# Side-chain swaps in a minibinder against the delta subunit of coenzyme F420-reducing hydrogenase

The target is the delta subunit of coenzyme F420-reducing hydrogenase from Archaeoglobaceae.

Target sequence: MTRILGFACQWCAYKAIDLAGQLKLTYPDSIRIVRVPCSGRVDAELILSAFKEGFDGVFVAGCPENECHYRCGNVYAERRVKILKSMLHSMNIEPTRLEFVGISSSDAPGFVRFARMFHERIEKLGKRW

Starting binder sequence: QHVFEAVFTKKQMLENVDEMVELGREESGIDYEAPEKDENLSKEEYEKKMEKVFLKILKEFAKRLKKRGIKFRYSIN

Predicted complex (target, then binder):
């Protein structure tokens, strides 16, 4: 029922998610992960497309601040999400349906904690109209 | 299908114009400029300049979304 789309940077967050799988750390099956080359490539149009397609929540998981060795645009992605959250209010979309999270490549427990928290948040908010 | 509609008050516009200029630059590559406060501009003239930039950004955003098949309407009240 709850549908969540997560865009995960291949250099940081995606590796943590893969590690969670290797360690058999589970997270809600409501979450679909899309690997992206760089979190900075997740633009506002892509995020709005996800909501249009019926996802109830969207997150962008990038490198933590000051840990991006590939200059993959995590600073731009975090700022873009913050700005877009402020705009969602004017669109009658709860801003907390969209989130940015910094996840280092080894932090599988951190990802799982975030994923469970975000799933619970979106379940309480319910479906969008 | 969902239609996204953004309704801004003039207060919301004034509070968010700097952030909207930043978003517009990042999304489109167009170098929008936030109006600077000028002692020689009336409050109304300053607000009109802010509104002009805000609407230009929203118009371009709507155009880009339309190319993706996403309906986006906007207004400032």
């Amino acid at each position: 029922m709850t549908r969540i789309l997560g865009f995960a940077c291949q250099w940081c967050a995606y590796k943590a998610i893969d590690l969670a799988g290797q360690l058999k750390l589970t997270y809600p099956d409501s979450i679909r992960i899309v690997r992206v080359p760089c979190s900075g490539r997740v633009d506002a149009e892509l995020i709005l497309s996800a909501f249009k397609e019926g996802f109830d929540g969207v997150f962008v998981a990038g490198c933590p601040e000051n840990e991006c060795h590939y200059r993959c645009g995590n600073v731009y992605a975090e700022r873009r999400v913050k700005i877009l959250k402020s705009m969602l209010h004017s669109m009658n979309i709860e801003p907390t349906r969209l989130e940015f999270v910094g996840i280092s490549s080894s932090d599988a427990p951190g990802f799982v904690r975030f994923a469970r928290m975000f799933h619970e948040r979106i379940e309480k908010l319910g479906k969008r109209w | 299908q969902h239609v996204f509609e953004a309704v801004f008050t003039k207060k919301q516009m004034l509070e968010n114009v700097d952030e909207m200029v930043e978003l517009g630059r990042e999304e489109s590559g167009i170098d929008y400029e936030a109006p600077e406060k000028d002692e020689n501009l009336s409050k109304e003239e300053y607000e009109k300049k802010m509104e002009k930039v805000f609407l230009k950004i929203l118009k371009e955003f709507a155009k880009r979304l339309k190319k993706r098949g996403i309906k986006f309407r906007y207004s400032i009240n």

All structures and outcomes described here come from computation, not from experiment.

## Arg68 to Lys

Swapping Arg68 to Lys, in the binder's second helix, is predicted to leave affinity about unchanged. Both side chains are long and positively charged, and both rest against target Glu45, which probably makes them interchangeable. The starting design is kept.

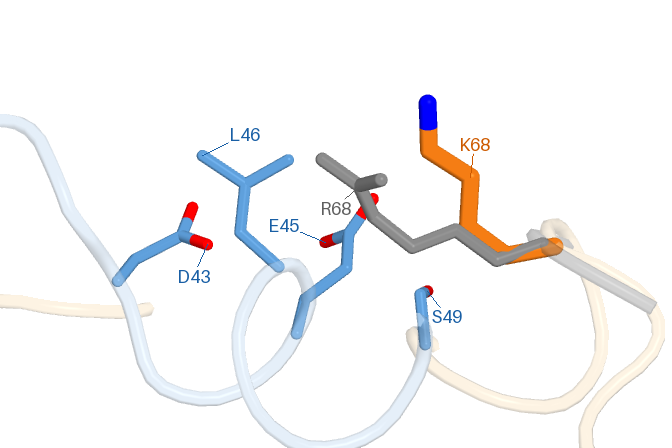
Arg68 to Lys, with the old side chain in gray, the new one in orange, and target Asp43, Glu45, Leu46 and Ser49 in blue. The close-ups each come from a single predicted structure, whose polar contacts are dashed; the discussion ignores those that don't recur across predictions.

## Phe4 to Glu

For the Phe4 to Glu variant, we expect weaker binding than for the starting design. From the binder's first strand, Phe4 contacts target Leu48, Phe51, Lys52, Met91 and Ile93, whereas glutamate cannot be placed reliably. A charged group is probably a poor match for this largely hydrophobic patch, and Phe4 stays.

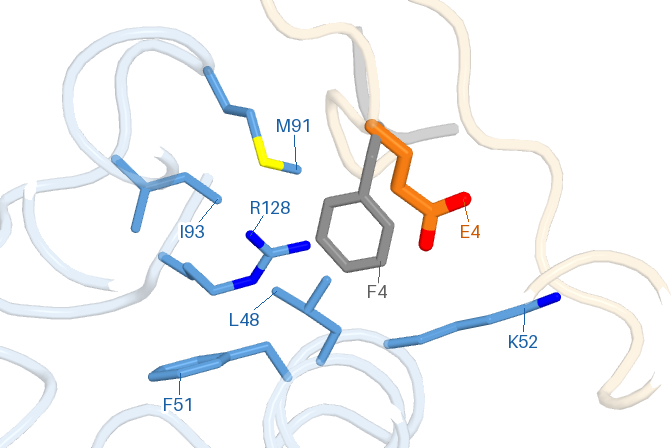
Phe4 to Glu among target Leu48, Phe51, Lys52, Met91 and Ile93.

## Asn16 to Asp

Predicted binding strength for Asn16 to Asp is far higher than for the starting design. Asn16, in the binder's first helix, only grazes target Ser86, while aspartate hydrogen-bonds to it and lies against target Ile83. The binder's Gln12 also gains hydrogen bonds to the side chain and backbone of that serine, and its Glu19 forms a salt bridge with target Arg79. The gain may reflect this whole polar network. Asp16 is carried forward.

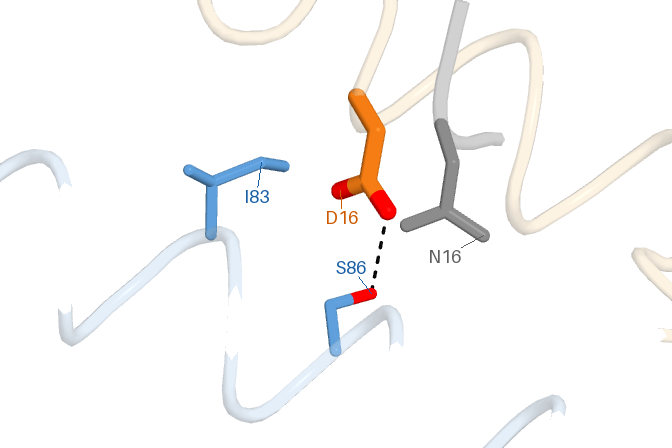
Asn16 to Asp beside target Ile83 and Ser86.

## Glu19 to Asp

The Glu19 to Asp variant roughly keeps the predicted affinity of the best design so far. The shorter acid, in the first helix, still touches target Ile83 but moves its salt bridge from target Arg79 to Lys82, while binder Met20 loses contact with target Met87. One ion pair seems to substitute for the other. Glu19 is retained.

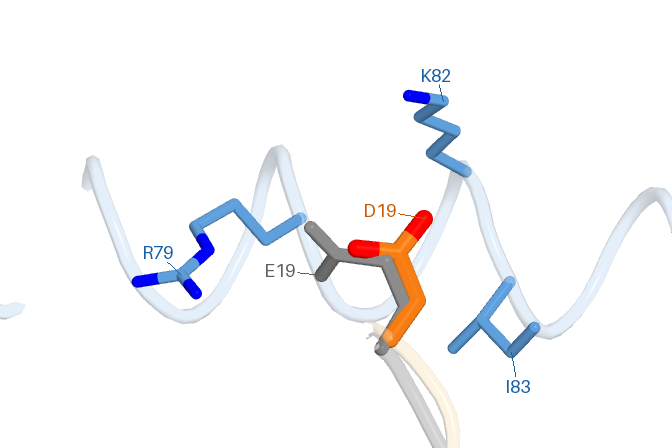
Glu19 to Asp with target Arg79, Lys82 and Ile83.

## Phe8 to Tyr

Swapping Phe8 to Tyr brings a predicted gain in affinity. Either ring, projecting from the first strand, lies against target Met87 and Ser90. Elsewhere, that serine loses a contact with binder Ala6 and a hydrogen bond with binder Gln12, so the contacts do not explain the improvement. Tyr8 is carried forward with Asp16.

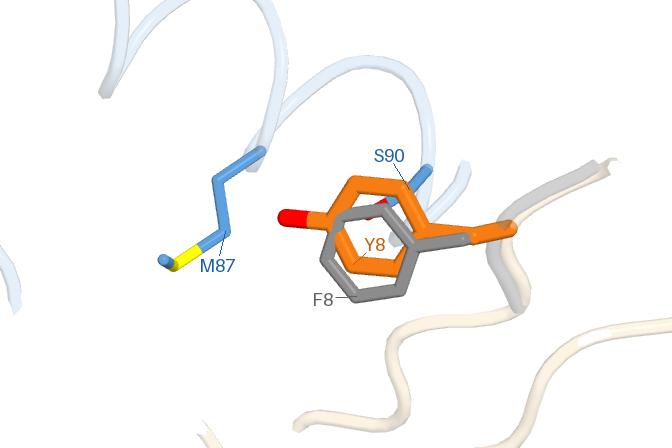
Phe8 to Tyr beside target Met87 and Ser90.

## His2 to Met

With His2 to Met, we expect binding on par with the best design so far. Both residues touch target Trp129 from a loop near the binder's N-terminus, suggesting that this contact does not depend on histidine's polar ring. His2 stays.

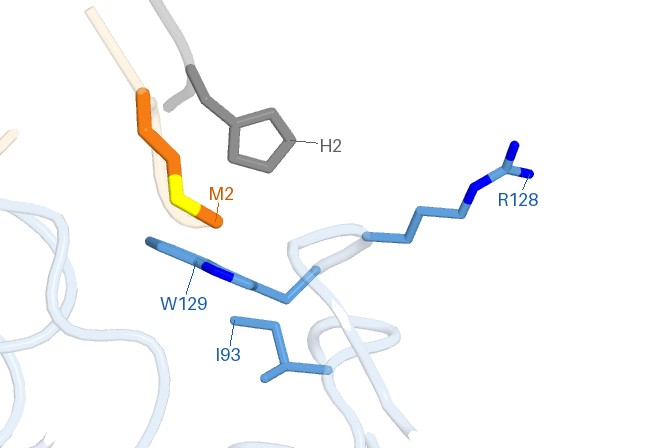
His2 to Met near target Ile93, Arg128 and Trp129.

## Gln12 to Tyr

Computed binding strength for Gln12 to Tyr is far lower than for the best design so far. Glutamine, in the first helix, hydrogen-bonds to both the backbone and side chain of target Ser86. Tyrosine instead leans on target His89 and hydrogen-bonds there. Although binder Phe4 and Ala6 gain contacts, binder Tyr8, Asp16 and Glu19 lose their links to target Met87, Ile83 and Arg79, respectively. The bulky ring apparently disrupts the network around the serine, and Gln12 is kept.

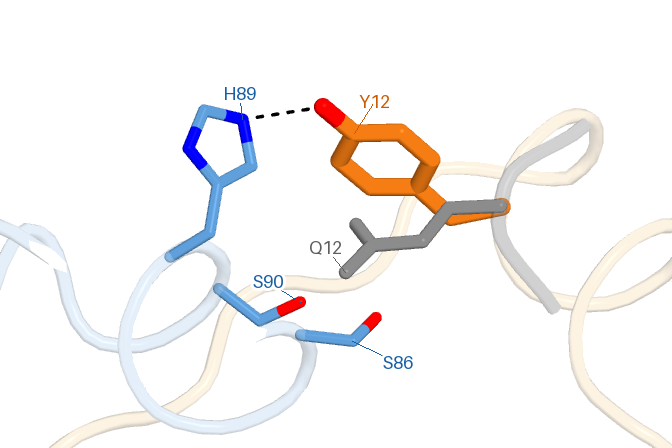
Gln12 to Tyr with target Ser86, His89 and Ser90.

## Arg68 to Gly

The Arg68 to Gly variant is predicted to hold about the same affinity. In the best design so far, Arg68 rests against target Glu45 and forms a salt bridge with it, whereas glycine scarcely reaches it. Binder Phe4 and Ile70 gain contacts with target Leu48. Either these compensate or the salt bridge contributes little. The swap is not adopted.

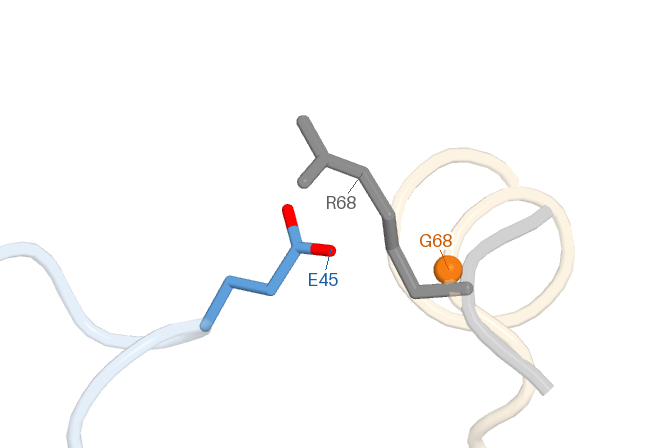
Arg68 to Gly beside target Glu45.

## Leu65 to Tyr

Swapping Leu65 to Tyr has little predicted effect on affinity. Tyrosine preserves the contacts that leucine makes from the second helix with target Glu45 and Leu48. Binder Phe4 gains contact with target Leu48, but binder Phe61 parts from target Ala44 and Leu48, and binder Arg64 loses its salt bridge to target Glu45. The larger ring seems to rearrange the packing without net benefit, so Leu65 stays.

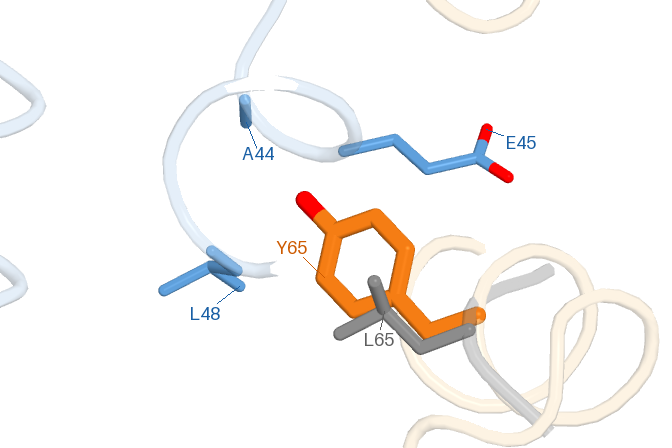
Leu65 to Tyr with target Ala44, Glu45 and Leu48.

## Glu19 to Trp

For Glu19 to Trp, we expect weaker binding than for the best design so far. Tryptophan lies against target Arg79 and Ile83 but cannot reproduce glutamate's salt bridge to the arginine, which pairs with binder Glu22 instead. Since aspartate is tolerated, position 19 appears to prefer an acid to a large aromatic group. Glu19 remains.

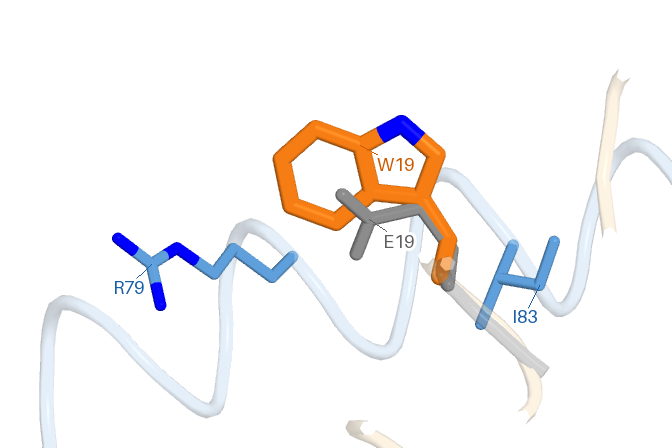
Glu19 to Trp beside target Arg79 and Ile83.

## Glu27 to Asp

Modelled binding strength for Glu27 to Asp is about level with the best design so far. From the first helix, Glu27 touches target Asp43 and Ala44, hydrogen-bonds to the latter's backbone and forms a salt bridge with target Arg80. Aspartate hardly reaches any of them. Relief of the repulsion from target Asp43 may offset the lost bonds. Glu27 is kept.

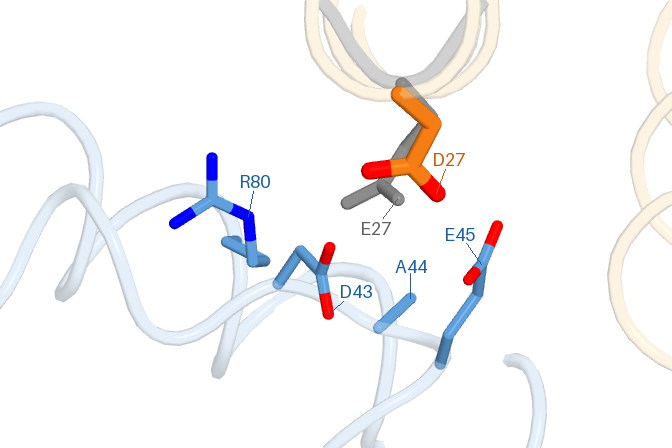
Glu27 to Asp near target Asp43, Ala44, Glu45 and Arg80.

## Asp16 to Asn

The Asp16 to Asn variant, which restores the starting residue, loses predicted affinity. Asparagine hydrogen-bonds to target Ser86 but gives up the contact with target Ile83. Binder Gln12 loses both bonds to the serine and binder Tyr8 parts from target Met87, although binder Glu22 gains a salt bridge to target Arg79. This again suggests that aspartate helps by supporting its neighbours, and Asp16 stays.

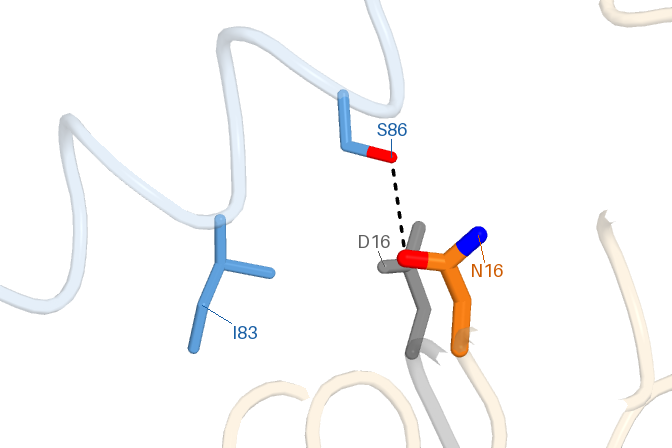
Asp16 to Asn beside target Ile83 and Ser86.

## Glu5 to Arg

Swapping Glu5 to Arg is predicted to be roughly neutral for affinity. Either residue at this first-strand position only brushes target Ser90 and Met91, which is probably why even a charge reversal matters little. Glu5 is retained.

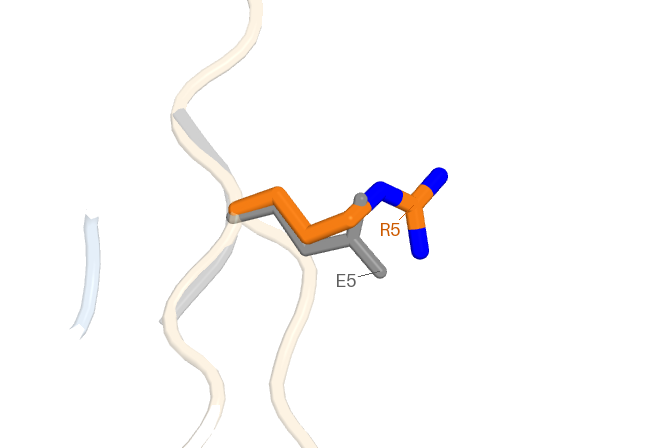
Glu5 to Arg, with no target residue close enough to be drawn.

## Leu23 to Phe

With Leu23 to Phe, we expect stronger binding than for the best design so far. Leucine, in the first helix, contacts target Arg80 and Ile83, whereas phenylalanine reaches target Ala44, Ile83, Leu84 and Met87. Fuller coverage of this hydrophobic surface seems to outweigh losses elsewhere, including binder Met20's contact with target Met87 and binder Glu26's salt bridge to target Arg80. Phe23 is carried forward.

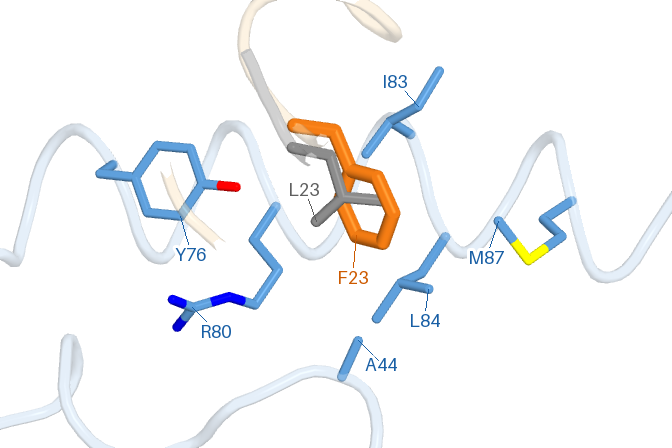
Leu23 to Phe among target Ala44, Arg80, Ile83, Leu84 and Met87.

## Glu27 to Tyr

Predicted binding strength for Glu27 to Tyr is similar to that of the best design so far. Glutamate here hydrogen-bonds to target Tyr76 and the backbone of target Ala44, and pairs with target Arg80. Tyrosine instead lies against target Ala44 and Glu45, hydrogen-bonding to the latter, while binder Glu26 takes over the arginine and binder Arg64 loses its salt bridge. As with aspartate, gains and losses appear to balance. Glu27 stays.

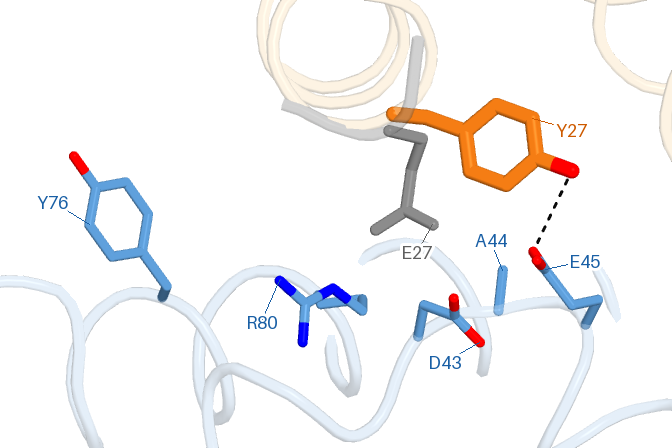
Glu27 to Tyr with target Ala44, Glu45, Tyr76 and Arg80.

## Phe23 to Tyr

The Phe23 to Tyr variant is predicted to lose affinity. Tyrosine keeps the contact with target Ile83 but not those with target Ala44, Leu84 and Met87. Among other changes, binder Glu19 loses its salt bridge to target Arg79. The added hydroxyl is probably hard to accommodate in a site that accepts nonpolar leucine and favors phenylalanine. Phe23 is kept.

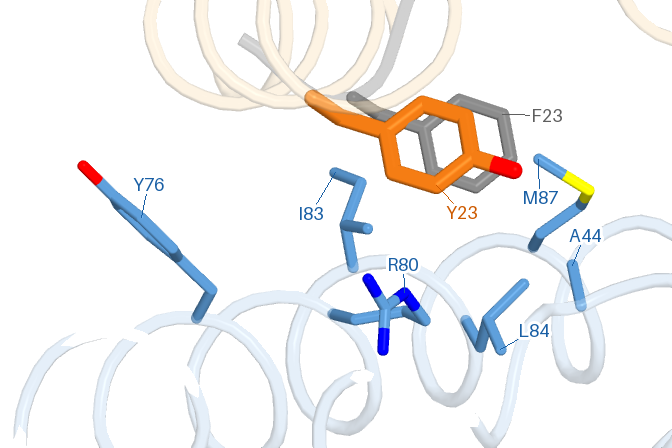
Phe23 to Tyr among target Ala44, Ile83, Leu84 and Met87.

## Ala6 to Thr

Swapping Ala6 to Thr causes a large predicted loss of affinity. Alanine, in the first strand, only skims target Ser90 and Met91, while threonine hydrogen-bonds to the serine and presses against the methionine. However, the backbone hydrogen bond between binder Val7 and target Ser90 disappears, and binder Phe4 and Tyr8 lose contact with target Phe51 and Met87, respectively. The branched side chain may displace the strand, at a cost that new contacts from binder Phe23 and Glu26 do not repay. Ala6 stays.

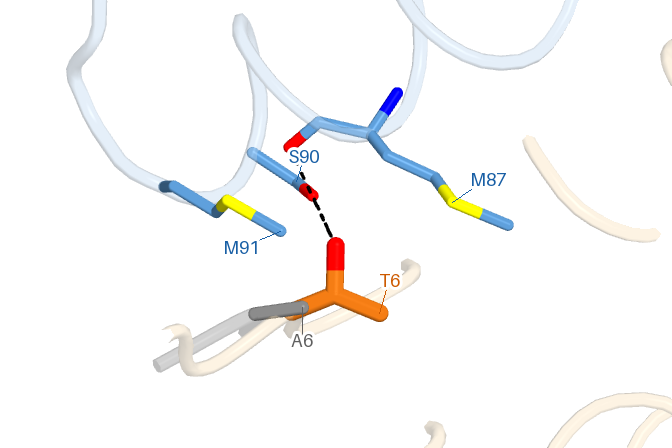
Ala6 to Thr beside target Met87, Ser90 and Met91.

## Phe8 to Tyr, Asn16 to Asp and Leu23 to Phe together

The best design overall combines these three swaps. It is predicted to bind far better than the starting design, and its interface is modelled with confidence.

Final binder sequence: QHVFEAVYTKKQMLEDVDEMVEFGREESGIDYEAPEKDENLSKEEYEKKMEKVFLKILKEFAKRLKKRGIKFRYSIN

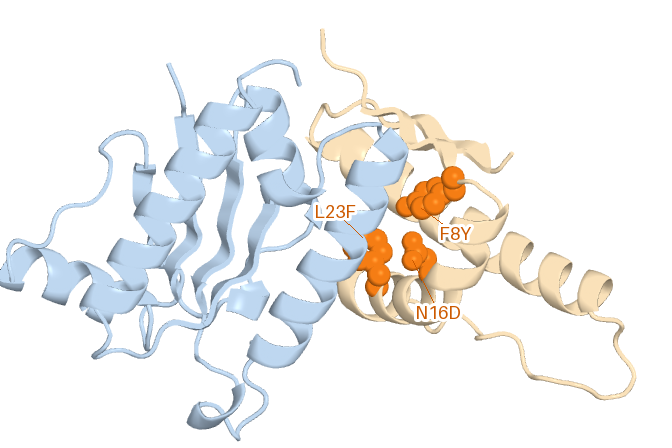
The final complex, with the target in pale blue, the binder in pale orange, and the changed side chains Tyr8, Asp16 and Phe23 as orange spheres.

## What the target wants from a binder

The predictions favor aromatic side chains on the target's hydrophobic surfaces. Binder Phe4 covers the patch around target Phe51, Met91 and Ile93, and binder Phe23 suits the site formed by target Ala44, Ile83, Leu84 and Met87 better than leucine does. At binder position 8, tyrosine is preferred to phenylalanine. Binder Phe61 and Phe72 also contact target Met87, although no trial tests them.

The favored polar contacts centre on target Ser86, which hydrogen-bonds to binder Gln12 and Asp16. Nearby, an acid of either length at binder position 19 pairs with target Arg79 or Lys82. A small alanine at binder position 6 appears to let the strand keep its backbone hydrogen bond to target Ser90.

Binder positions 2, 5, 27, 65 and 68 tolerate the swaps tried, even some that remove a salt bridge. The predictions argue against glutamate at position 4, asparagine at 16, tryptophan at 19 and tyrosine at 23. They argue most strongly against threonine at 6 and tyrosine at 12, each of which makes a new hydrogen bond while the binder loses one to the target's backbone.